Mutating a nanobody against the iron donor protein CyaY

The target is the iron donor protein CyaY from unclassified Blastocatellia.

Target sequence: MTVEVYMSHTMSEAEFVEKAEETIAELEKAYSRLAEELDLDIEVEGGVLTVTFEEGEPGKYIVSPNSSARQVWLSARVSSFKFDWSQEKGTFVIASTGEAIRDVMTRLTREQLGDPGISL

Starting nanobody, numbered sequentially along the chain: QVQLQESGGGLVQAGSSLRLACAATGSGFSIVYMGWYRQAPGKQRGMVAIILRDGAAKYADSVKGRFTISRDNAKNTVYLQMNSLKPEDTATYYCHAFVLIRIGRYLEAGEYWGQGTQVTVSS

In silico complex, binder last:
């Protein structure tokens, strides 16, 4: 019992904000590299990342924190995803599958652009 | 705070049409998407239709071709036109909104639900 509770330590709000900001900064940097070659618009405002796809099928990806849930939320067109911090993986993951936010966004971006060579 | 107000439910005969409306009111928020969910007695709440501000929409398979979601971004309002209604469409219909809320200089994601409006389709 005590070991299980210890291993599931609840993240503080300050720690969550730090990890969410770092994650969003990393994603912004990754998409900025893609924008050098591709028609993307990237904005971070109020701690929220917005990636706008201008060519092909129009769309936006919005990555935003939710401090009360200690989660980072992704809205990708009409789909939404919620990610928990994984201490083991050092990133935000989908709790049920363990899939990291960067991998989810890579897959979605490949689908959006029809380009399996995309790497974030 | 964000409040969602549904309207347009009622009791109708099979084959009839209804139009639901949902307005989001409040301050300090922006809509990412809005939509409709429904729940029949003894069932889980399920997605019916979702629409983004740019008009991109998603529908449950059971309503495709019969229901149309639309939006009025100036009023933060969405509509669900329900045509060719069937008894299995009987449910409480809930408006849902995924929003960004400004908290100081930060934005955070939020979800809001309406109180629900009853749609009953008799055979």
């Amino acid at each position: 019992m005590t070991v299980e509770v210890y291993m599931s330590h609840t993240m503080s709000e300050a720690e969550f904000v730090e990890k969410a900001e770092e994650t969003i900064a990393e994603l912004e940097k990754a998409y900025s590299r893609l924008a050098e070659e591709l028609d993307l618009d990237i904005e971070v405002e109020g701690g929220v990342l917005t990636v706008t796809f201008e060519e092909g099928e129009p769309g936006k990806y919005i990555v935003s924190p939710n401090s009360s849930a200690r989660q980072v939320w992704l809205s990708a067109r009409v789909s939404s995803f919620k990610f928990d911090w994984s201490q083991e993986k050092g990133t935000f993951v989908i709790a049920s599958t363990g899939e990291a936010i960067r991998d989810v966004m890579t897959r979605l971006t490949r689908e959006q652009l029809g380009d399996p060579g995309i790497s974030l | 705070q964000v409040q969602l107000q549904e309207s347009g439910g009622g009791l109708v005969q099979a084959g009839s049409s209804l139009r639901l409306a949902c307005a989001a009111t409040g301050s300090g928020f922006s809509i990412v998407y809005m939509g409709w969910y429904r729940q029949a007695p003894g069932k889980q709440r399920g997605m019916v239709a979702i629409i983004l501000r740019d008009g991109a929409a998603k529908y449950a398979d059971s309503v495709k071709g019969r229901f149309t979601i639309s939006r009025d971004n100036a009023k933060n309002t969405v509509y669900l036109q329900m045509n060719s209604l069937k008894p299995e469409d009987t449910a409480t219909y809930y408006c849902h909104a995924f929003v960004l809320i400004r908290i100081g200089r930060y934005l955070e994601a939020g979800e809001y639900w309406g109180q629900g409006t009853q749609v009953t389709v008799s055979s």

All the structures and binding outcomes here are computational predictions, and none has been measured.

The first variant is V32M+E111I. In the starting nanobody, Val32 in CDR1 rests against the target's Ile62, while Glu111 in CDR3 lies against the target's Trp73 and forms a salt bridge with its Lys82. When these mutations are introduced, predicted binding is greatly weakened. The variant has no reliable pose, so its contacts cannot be read. Isoleucine cannot form a salt bridge, and methionine may fit poorly beside Ile62, but either change could be responsible. The starting design remains the current lead.

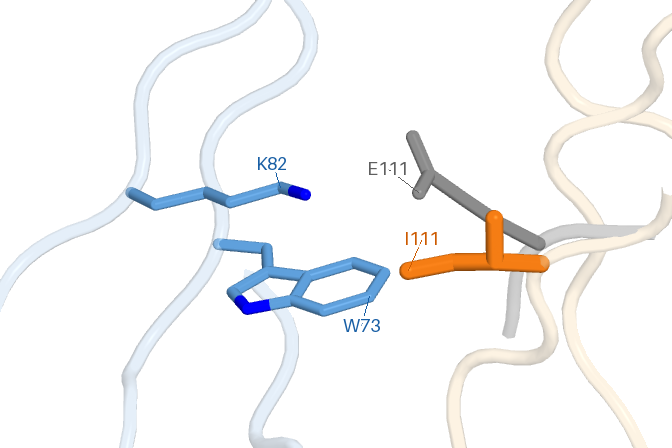
E111I near the target's Trp73 and Lys82, with the variant laid onto the earlier design's pose, the old side chain gray, the new one orange and the target's residues blue. Only one of the repeated predictions is pictured each time, with dashes for its possible hydrogen bonds; only those that persist from model to model count as bonds in the text.

L100W changes a CDR3 leucine that sits against Val48, on a strand of the target. As long as this mutation is included, the nanobody is expected to fall far short of the current lead. The model finds no convincing placement for it. Tryptophan is hydrophobic like leucine, but its broad, rigid rings may need more room than this spot offers. Leu100 stays.

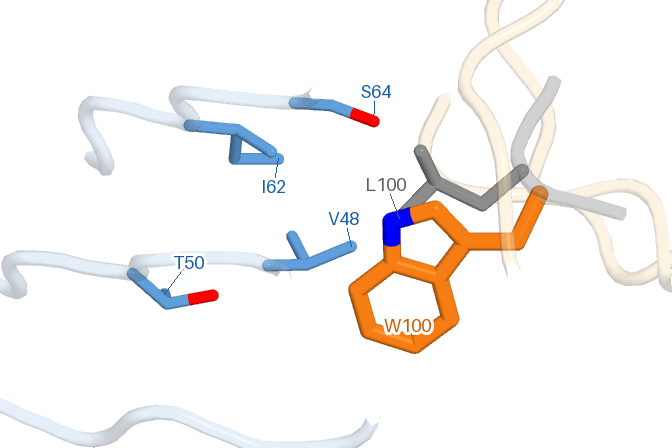
L100W with the target's Val48, Thr50, Ile62 and Ser64.

E108L replaces a CDR3 glutamate that lies against the target's helical Ser67 and hydrogen bonds to both its side chain and its backbone. The modelled interaction between the target and this variant suffers badly, and the pose becomes uncertain. A leucine side chain cannot accept hydrogen bonds, so it probably leaves this polar patch without a suitable partner. Glu108 is kept.

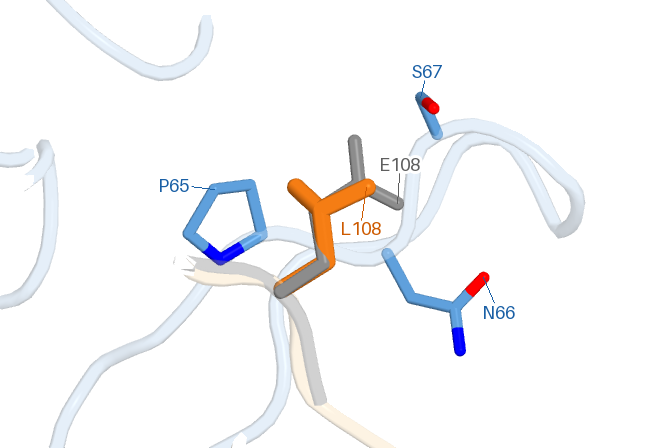
E108L with the target's Pro65, Asn66 and Ser67.

Next door in CDR3 is A109P. Ala109 uses its backbone to hydrogen bond with the target's Pro65 backbone and with Asn66, and it also touches Trp73. Compared with the current lead, A109P is predicted to roughly preserve affinity. Proline nestles against the target's Ser64, Pro65, Asn66 and Trp73, and the nanobody's Ile50 gains contact with the target's Val78. However, the alanine's hydrogen bonds disappear, as does the bond from Glu108 to the Ser67 backbone. Proline has no backbone NH to donate, and the extra packing seems only to make up for the lost bonds. The mutation is not carried forward.

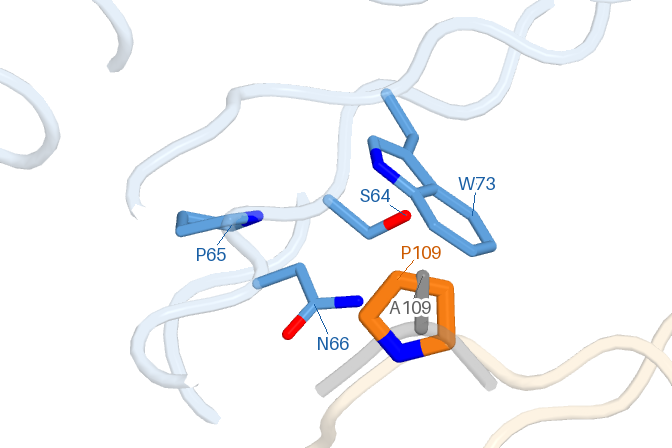
A109P with the target's Ser64, Pro65, Asn66 and Trp73.

V32F+Y106H alters the valine that meets the target's Ile62, along with a CDR3 tyrosine that only grazes the target's Glu21 and Gly46. What this pair does to computed binding is weaken it sharply, leaving no dependable pose. Phenylalanine could be too bulky for the valine's place, though Tyr106 might also help shape its loop despite making so little contact. Both mutations are dropped.

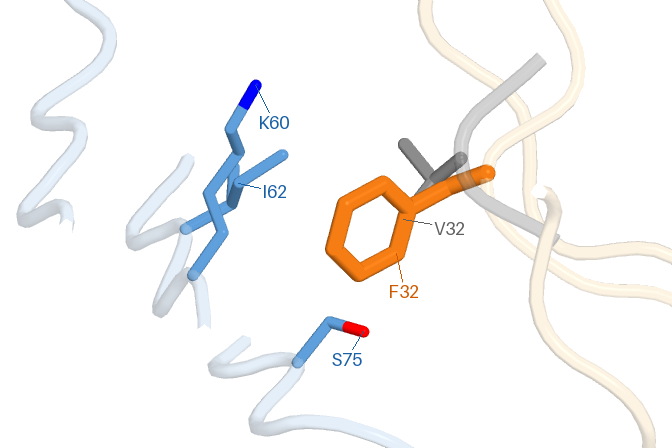
V32F with the target's Lys60, Ile62 and Ser75.

V32I+L100K changes the nanobody's hydrophobic contacts with the target's Ile62 and Val48, respectively. When the pair is introduced into the current lead, predicted binding is much weaker, and the complex cannot be modelled with confidence. Isoleucine adds just one carbon to valine, whereas lysine brings a charge to a nonpolar contact. That makes L100K the likelier cause on chemical grounds, although this variant cannot separate them. Neither is kept.

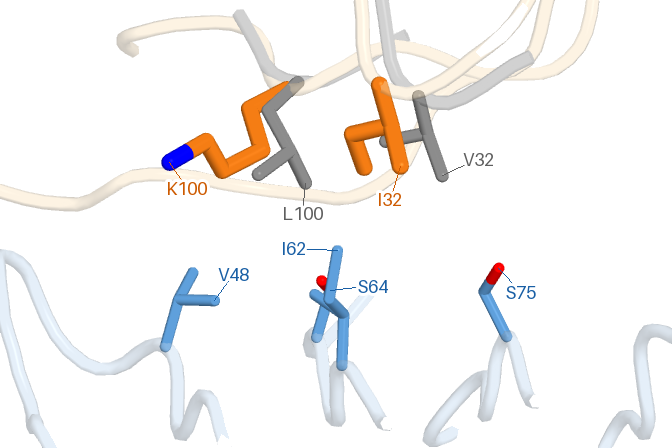
V32I and L100K with the target's Val48, Ile62, Ser64 and Ser75.

A109S+E111Q changes the CDR3 residues that share the target's Trp73. Ala109 also bonds to the target's Pro65 and Asn66, and Glu111 pairs with its Lys82. As long as these mutations are included, the nanobody is expected to underperform the current lead by a wide margin. No trustworthy pose emerges. Glutamine keeps the shape of glutamate but loses its charge, and serine puts a hydroxyl where a methyl group met an aromatic ring. Either could be costly, and the lead is unchanged.

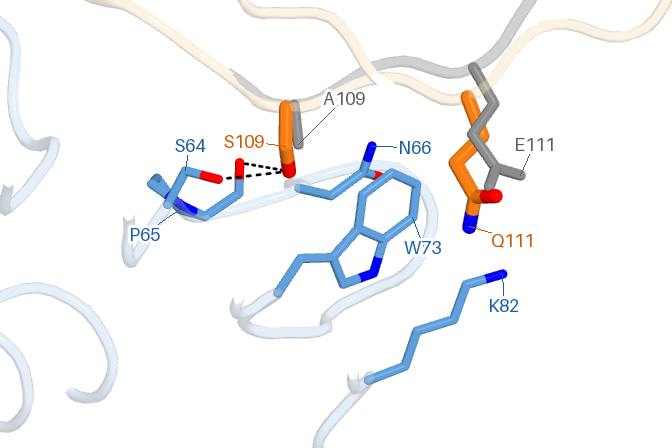
A109S and E111Q with the target's Ser64, Pro65, Asn66, Trp73 and Lys82.

A56G removes the methyl group of a CDR2 alanine that only brushes Val78, in a loop of the target. The modelled interaction with this variant is essentially unaffected. Glycine makes the same faint contact, which suggests that the methyl group contributes little at this edge of the interface. With no gain to keep, Ala56 stays.

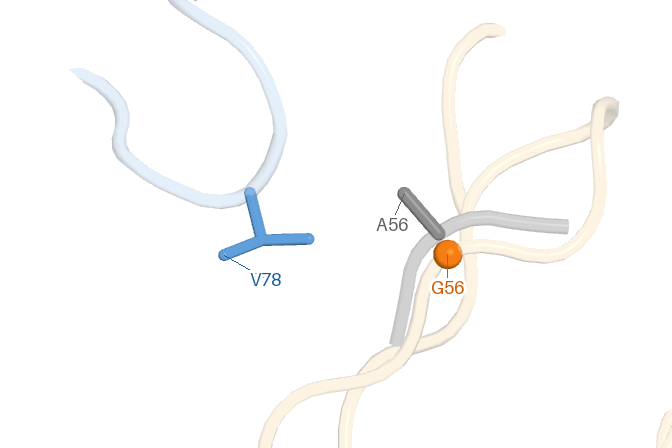
A56G with the target's Val78.

V32G+G110N strips away the side chain that meets the target's Ile62 and adds one at a CDR3 glycine that skims the target's Trp73. Compared with the current lead, the pair is predicted to reduce affinity severely, and the nanobody's placement becomes unreliable. Glycine at position 32 gives up a hydrophobic contact, while asparagine at 110 may crowd the loop or restrict its backbone. Their shares of the loss are unknown, and both are discarded.

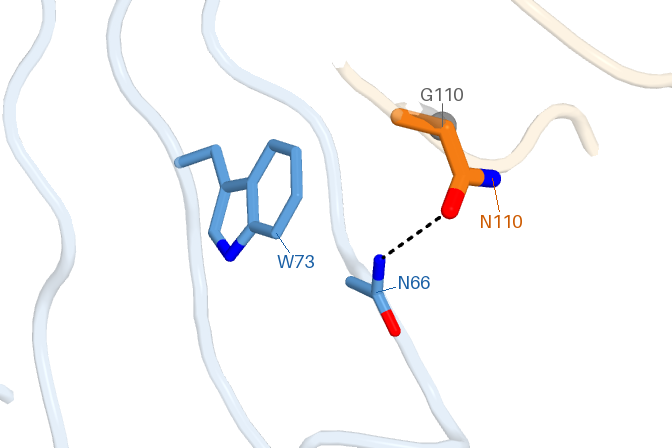
G110N with the target's Asn66 and Trp73.

Y33M replaces a CDR1 tyrosine that leans on Ser80, in a strand of the target. What Y33M does to predicted binding is strengthen it greatly. Methionine contacts the target's Val78 instead, and the nanobody's Phe98 now reaches Ser80. A slimmer, flexible, nonpolar side chain plausibly fits this area better than the tyrosine ring and lets its neighbor settle against the target. The Y33M variant becomes the current lead.

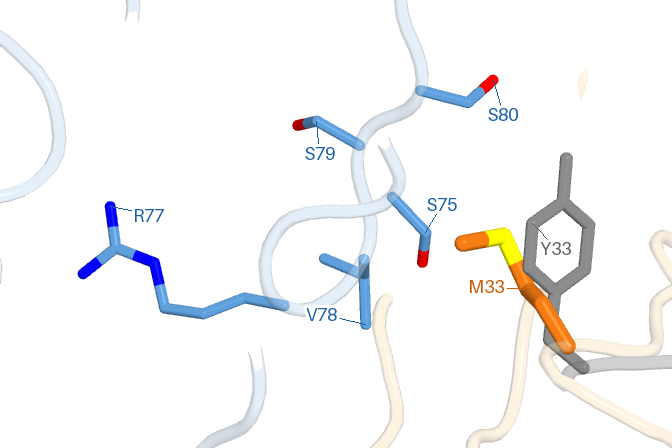
Y33M with the target's Ser75, Arg77, Val78, Ser79 and Ser80.

M33Q+E108D swaps that methionine, which touches the target's Val78, for a polar residue of similar length, and shortens the glutamate that bonds to the target's Ser67. When both are introduced into the current lead, computed binding is weakened. Gln33 loses Val78 and makes only glancing contact with the target's Ser75, Ser79 and Ser80. Asp108 lies against the target's Asn66 and Ser67 and bonds to their backbones, but no longer to the serine side chain. The nanobody's Ala109 gains a backbone hydrogen bond to the target's Ser64. The new bonds apparently fail to offset looser packing at 33, the altered grip at 108, or both. Met33 and Glu108 stay.

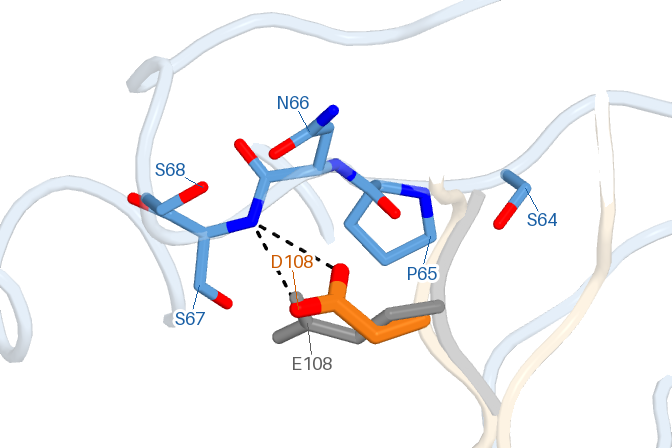
E108D with the target's Ser64, Pro65, Asn66, Ser67 and Ser68.

L100M exchanges the leucine against the target's Val48 for an unbranched side chain of similar size. As long as it is included, the nanobody is expected to trail the current lead by a long way. Met100 still touches Val48 and also reaches the target's Ser64. Elsewhere in CDR3, Glu108 gains contact with the target's Asn66, while Leu107 loses contact with its Glu45. These modest shifts do not explain so large a drop, though leucine's branched shape may be what holds the loop in place. The mutation is set aside.

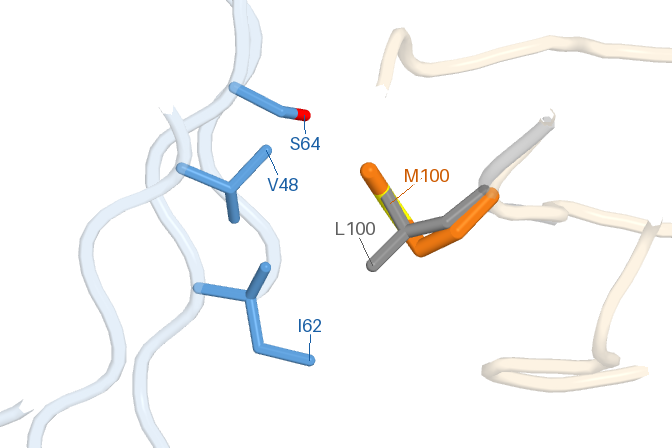
L100M with the target's Val48, Ile62 and Ser64.

L100F puts an aromatic ring in place of the same leucine beside the target's Val48. The predicted interaction with this variant suffers heavily, and no credible pose is found. Tryptophan, methionine and phenylalanine have now each fared poorly as single mutations here, which suggests that the site depends on leucine's particular shape as well as its hydrophobicity. Leu100 remains in the lead.

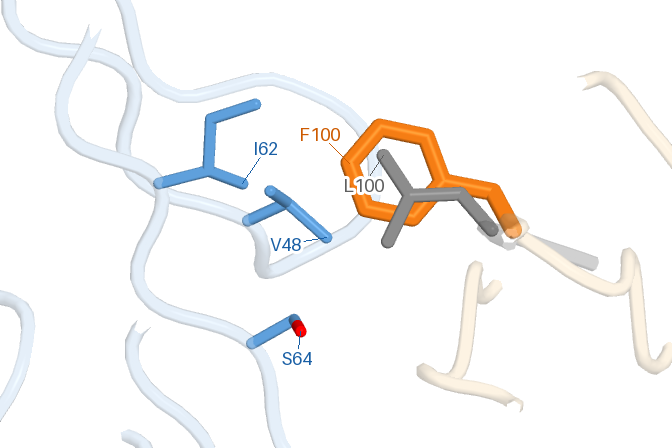
L100F with the target's Val48, Ile62 and Ser64.

R53T+F98E changes a CDR2 arginine that has no steady contact with the target, and a CDR3 phenylalanine that lies across the target's Trp73, Ser75 and Ser80. Compared with the current lead, the pair is predicted to enhance affinity. Thr53 makes no steady contact either, while Glu98 stays against Trp73 and hydrogen bonds to Ser80. The nanobody's Lys58 gains a hydrogen bond to the target's Ser79, its Met33 shifts from Val78 to Ser80, and its Leu52 loses contact with Arg77. Glutamate may suit this serine-rich surface because its carbon stem can lie on the tryptophan while its tip bonds to a hydroxyl. An indirect effect of R53T cannot be excluded, however. Both mutations join the current lead.

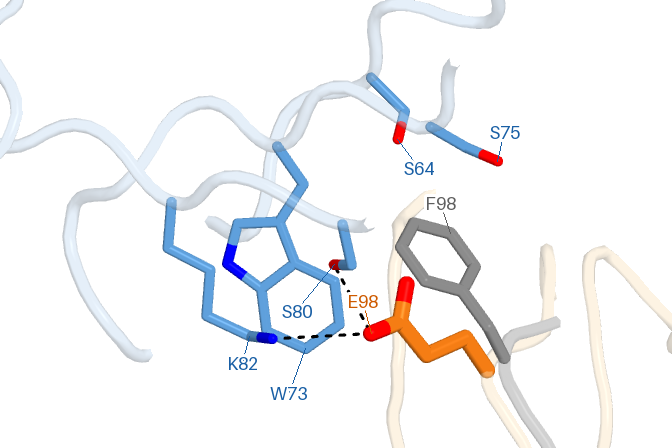
F98E with the target's Ser64, Trp73, Ser75, Ser80 and Lys82.

E98W replaces the new glutamate, which touches the target's Trp73 and bonds to its Ser80, with a large aromatic residue. What this does to modelled binding is weaken it. Trp98 spreads over the target's Trp73, Leu74, Ser75 and Ser80, but the hydrogen bond is gone. A well-placed polar group seems to be worth more here than broader coverage, so Glu98 is retained.

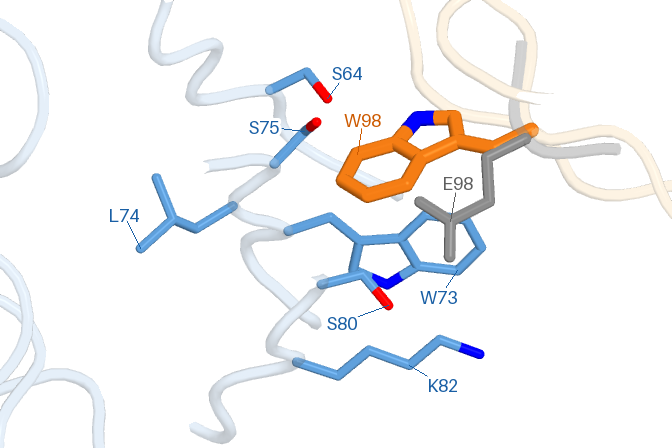
E98W with the target's Ser64, Trp73, Leu74, Ser75, Ser80 and Lys82.

L107K changes a CDR3 leucine that rests on the target's Glu45, Gly46 and Val48 and shares a backbone hydrogen bond with Gly46. When it is introduced into the current lead, predicted binding is left essentially unchanged. Lysine keeps the backbone bond and the Val48 contact, and forms a salt bridge with Glu45. That bridge may simply balance the lost packing and the cost of drawing charged groups out of water. Leu107 stays.

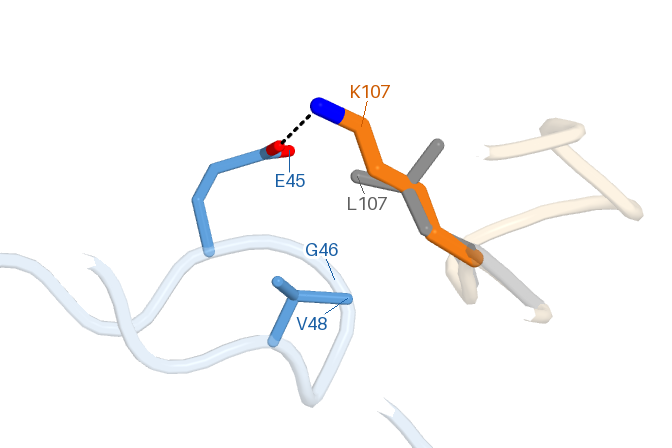
L107K with the target's Glu45, Gly46 and Val48.

The best design overall is therefore Y33M+R53T+F98E. It has a confidently modelled interface and is predicted to bind far better than the starting nanobody.

Final sequence: QVQLQESGGGLVQAGSSLRLACAATGSGFSIVMMGWYRQAPGKQRGMVAIILTDGAAKYADSVKGRFTISRDNAKNTVYLQMNSLKPEDTATYYCHAEVLIRIGRYLEAGEYWGQGTQVTVSS

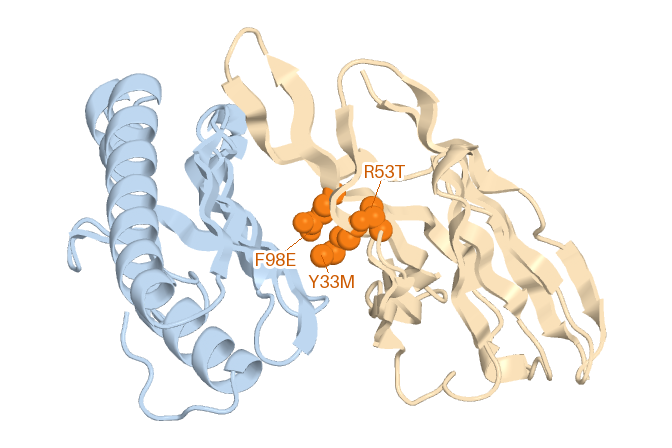
The whole final complex, with the target pale blue, the nanobody pale orange and the side chains that differ from the start shown as orange spheres.

For this target, the predictions favor a binder whose CDR3 combines closely fitted hydrophobic contacts with specific polar ones. Leucine is the preferred partner for the target's Val48 at binder position 100, where aromatic rings and even methionine are best avoided. Position 108 favors a hydrogen bond acceptor such as glutamate for the target's Ser67, and leucine is a poor substitute. Binder residues Glu98, Ala109 and Glu111 gather around the target's Trp73, with Glu98 bonding to Ser80 and Glu111 pairing with Lys82. At 98, glutamate is favored over tryptophan despite covering less surface. The binder's Arg102 supplies a positive charge for the target's Glu45, and the backbone at 107 and 109 ties the loop to the target's Gly46, Pro65 and Asn66.

Outside CDR3, the predictions favor flexible methionine over tyrosine at binder position 33, near the target's Val78 and Ser80. The binder's Ile50, Leu52 and Lys58 cover Val78, and Lys58 also bonds to the target's Ser79. It is prudent to keep the binder's Val32 against the target's Ile62, and to keep the charge at 111, although both positions were only ever changed alongside another. There is latitude for glycine at 56, lysine at 107 or proline at 109, but none brings a predicted gain. Above all, the predictions favor side chains whose shape and polarity match their spot over those that merely touch more of the target.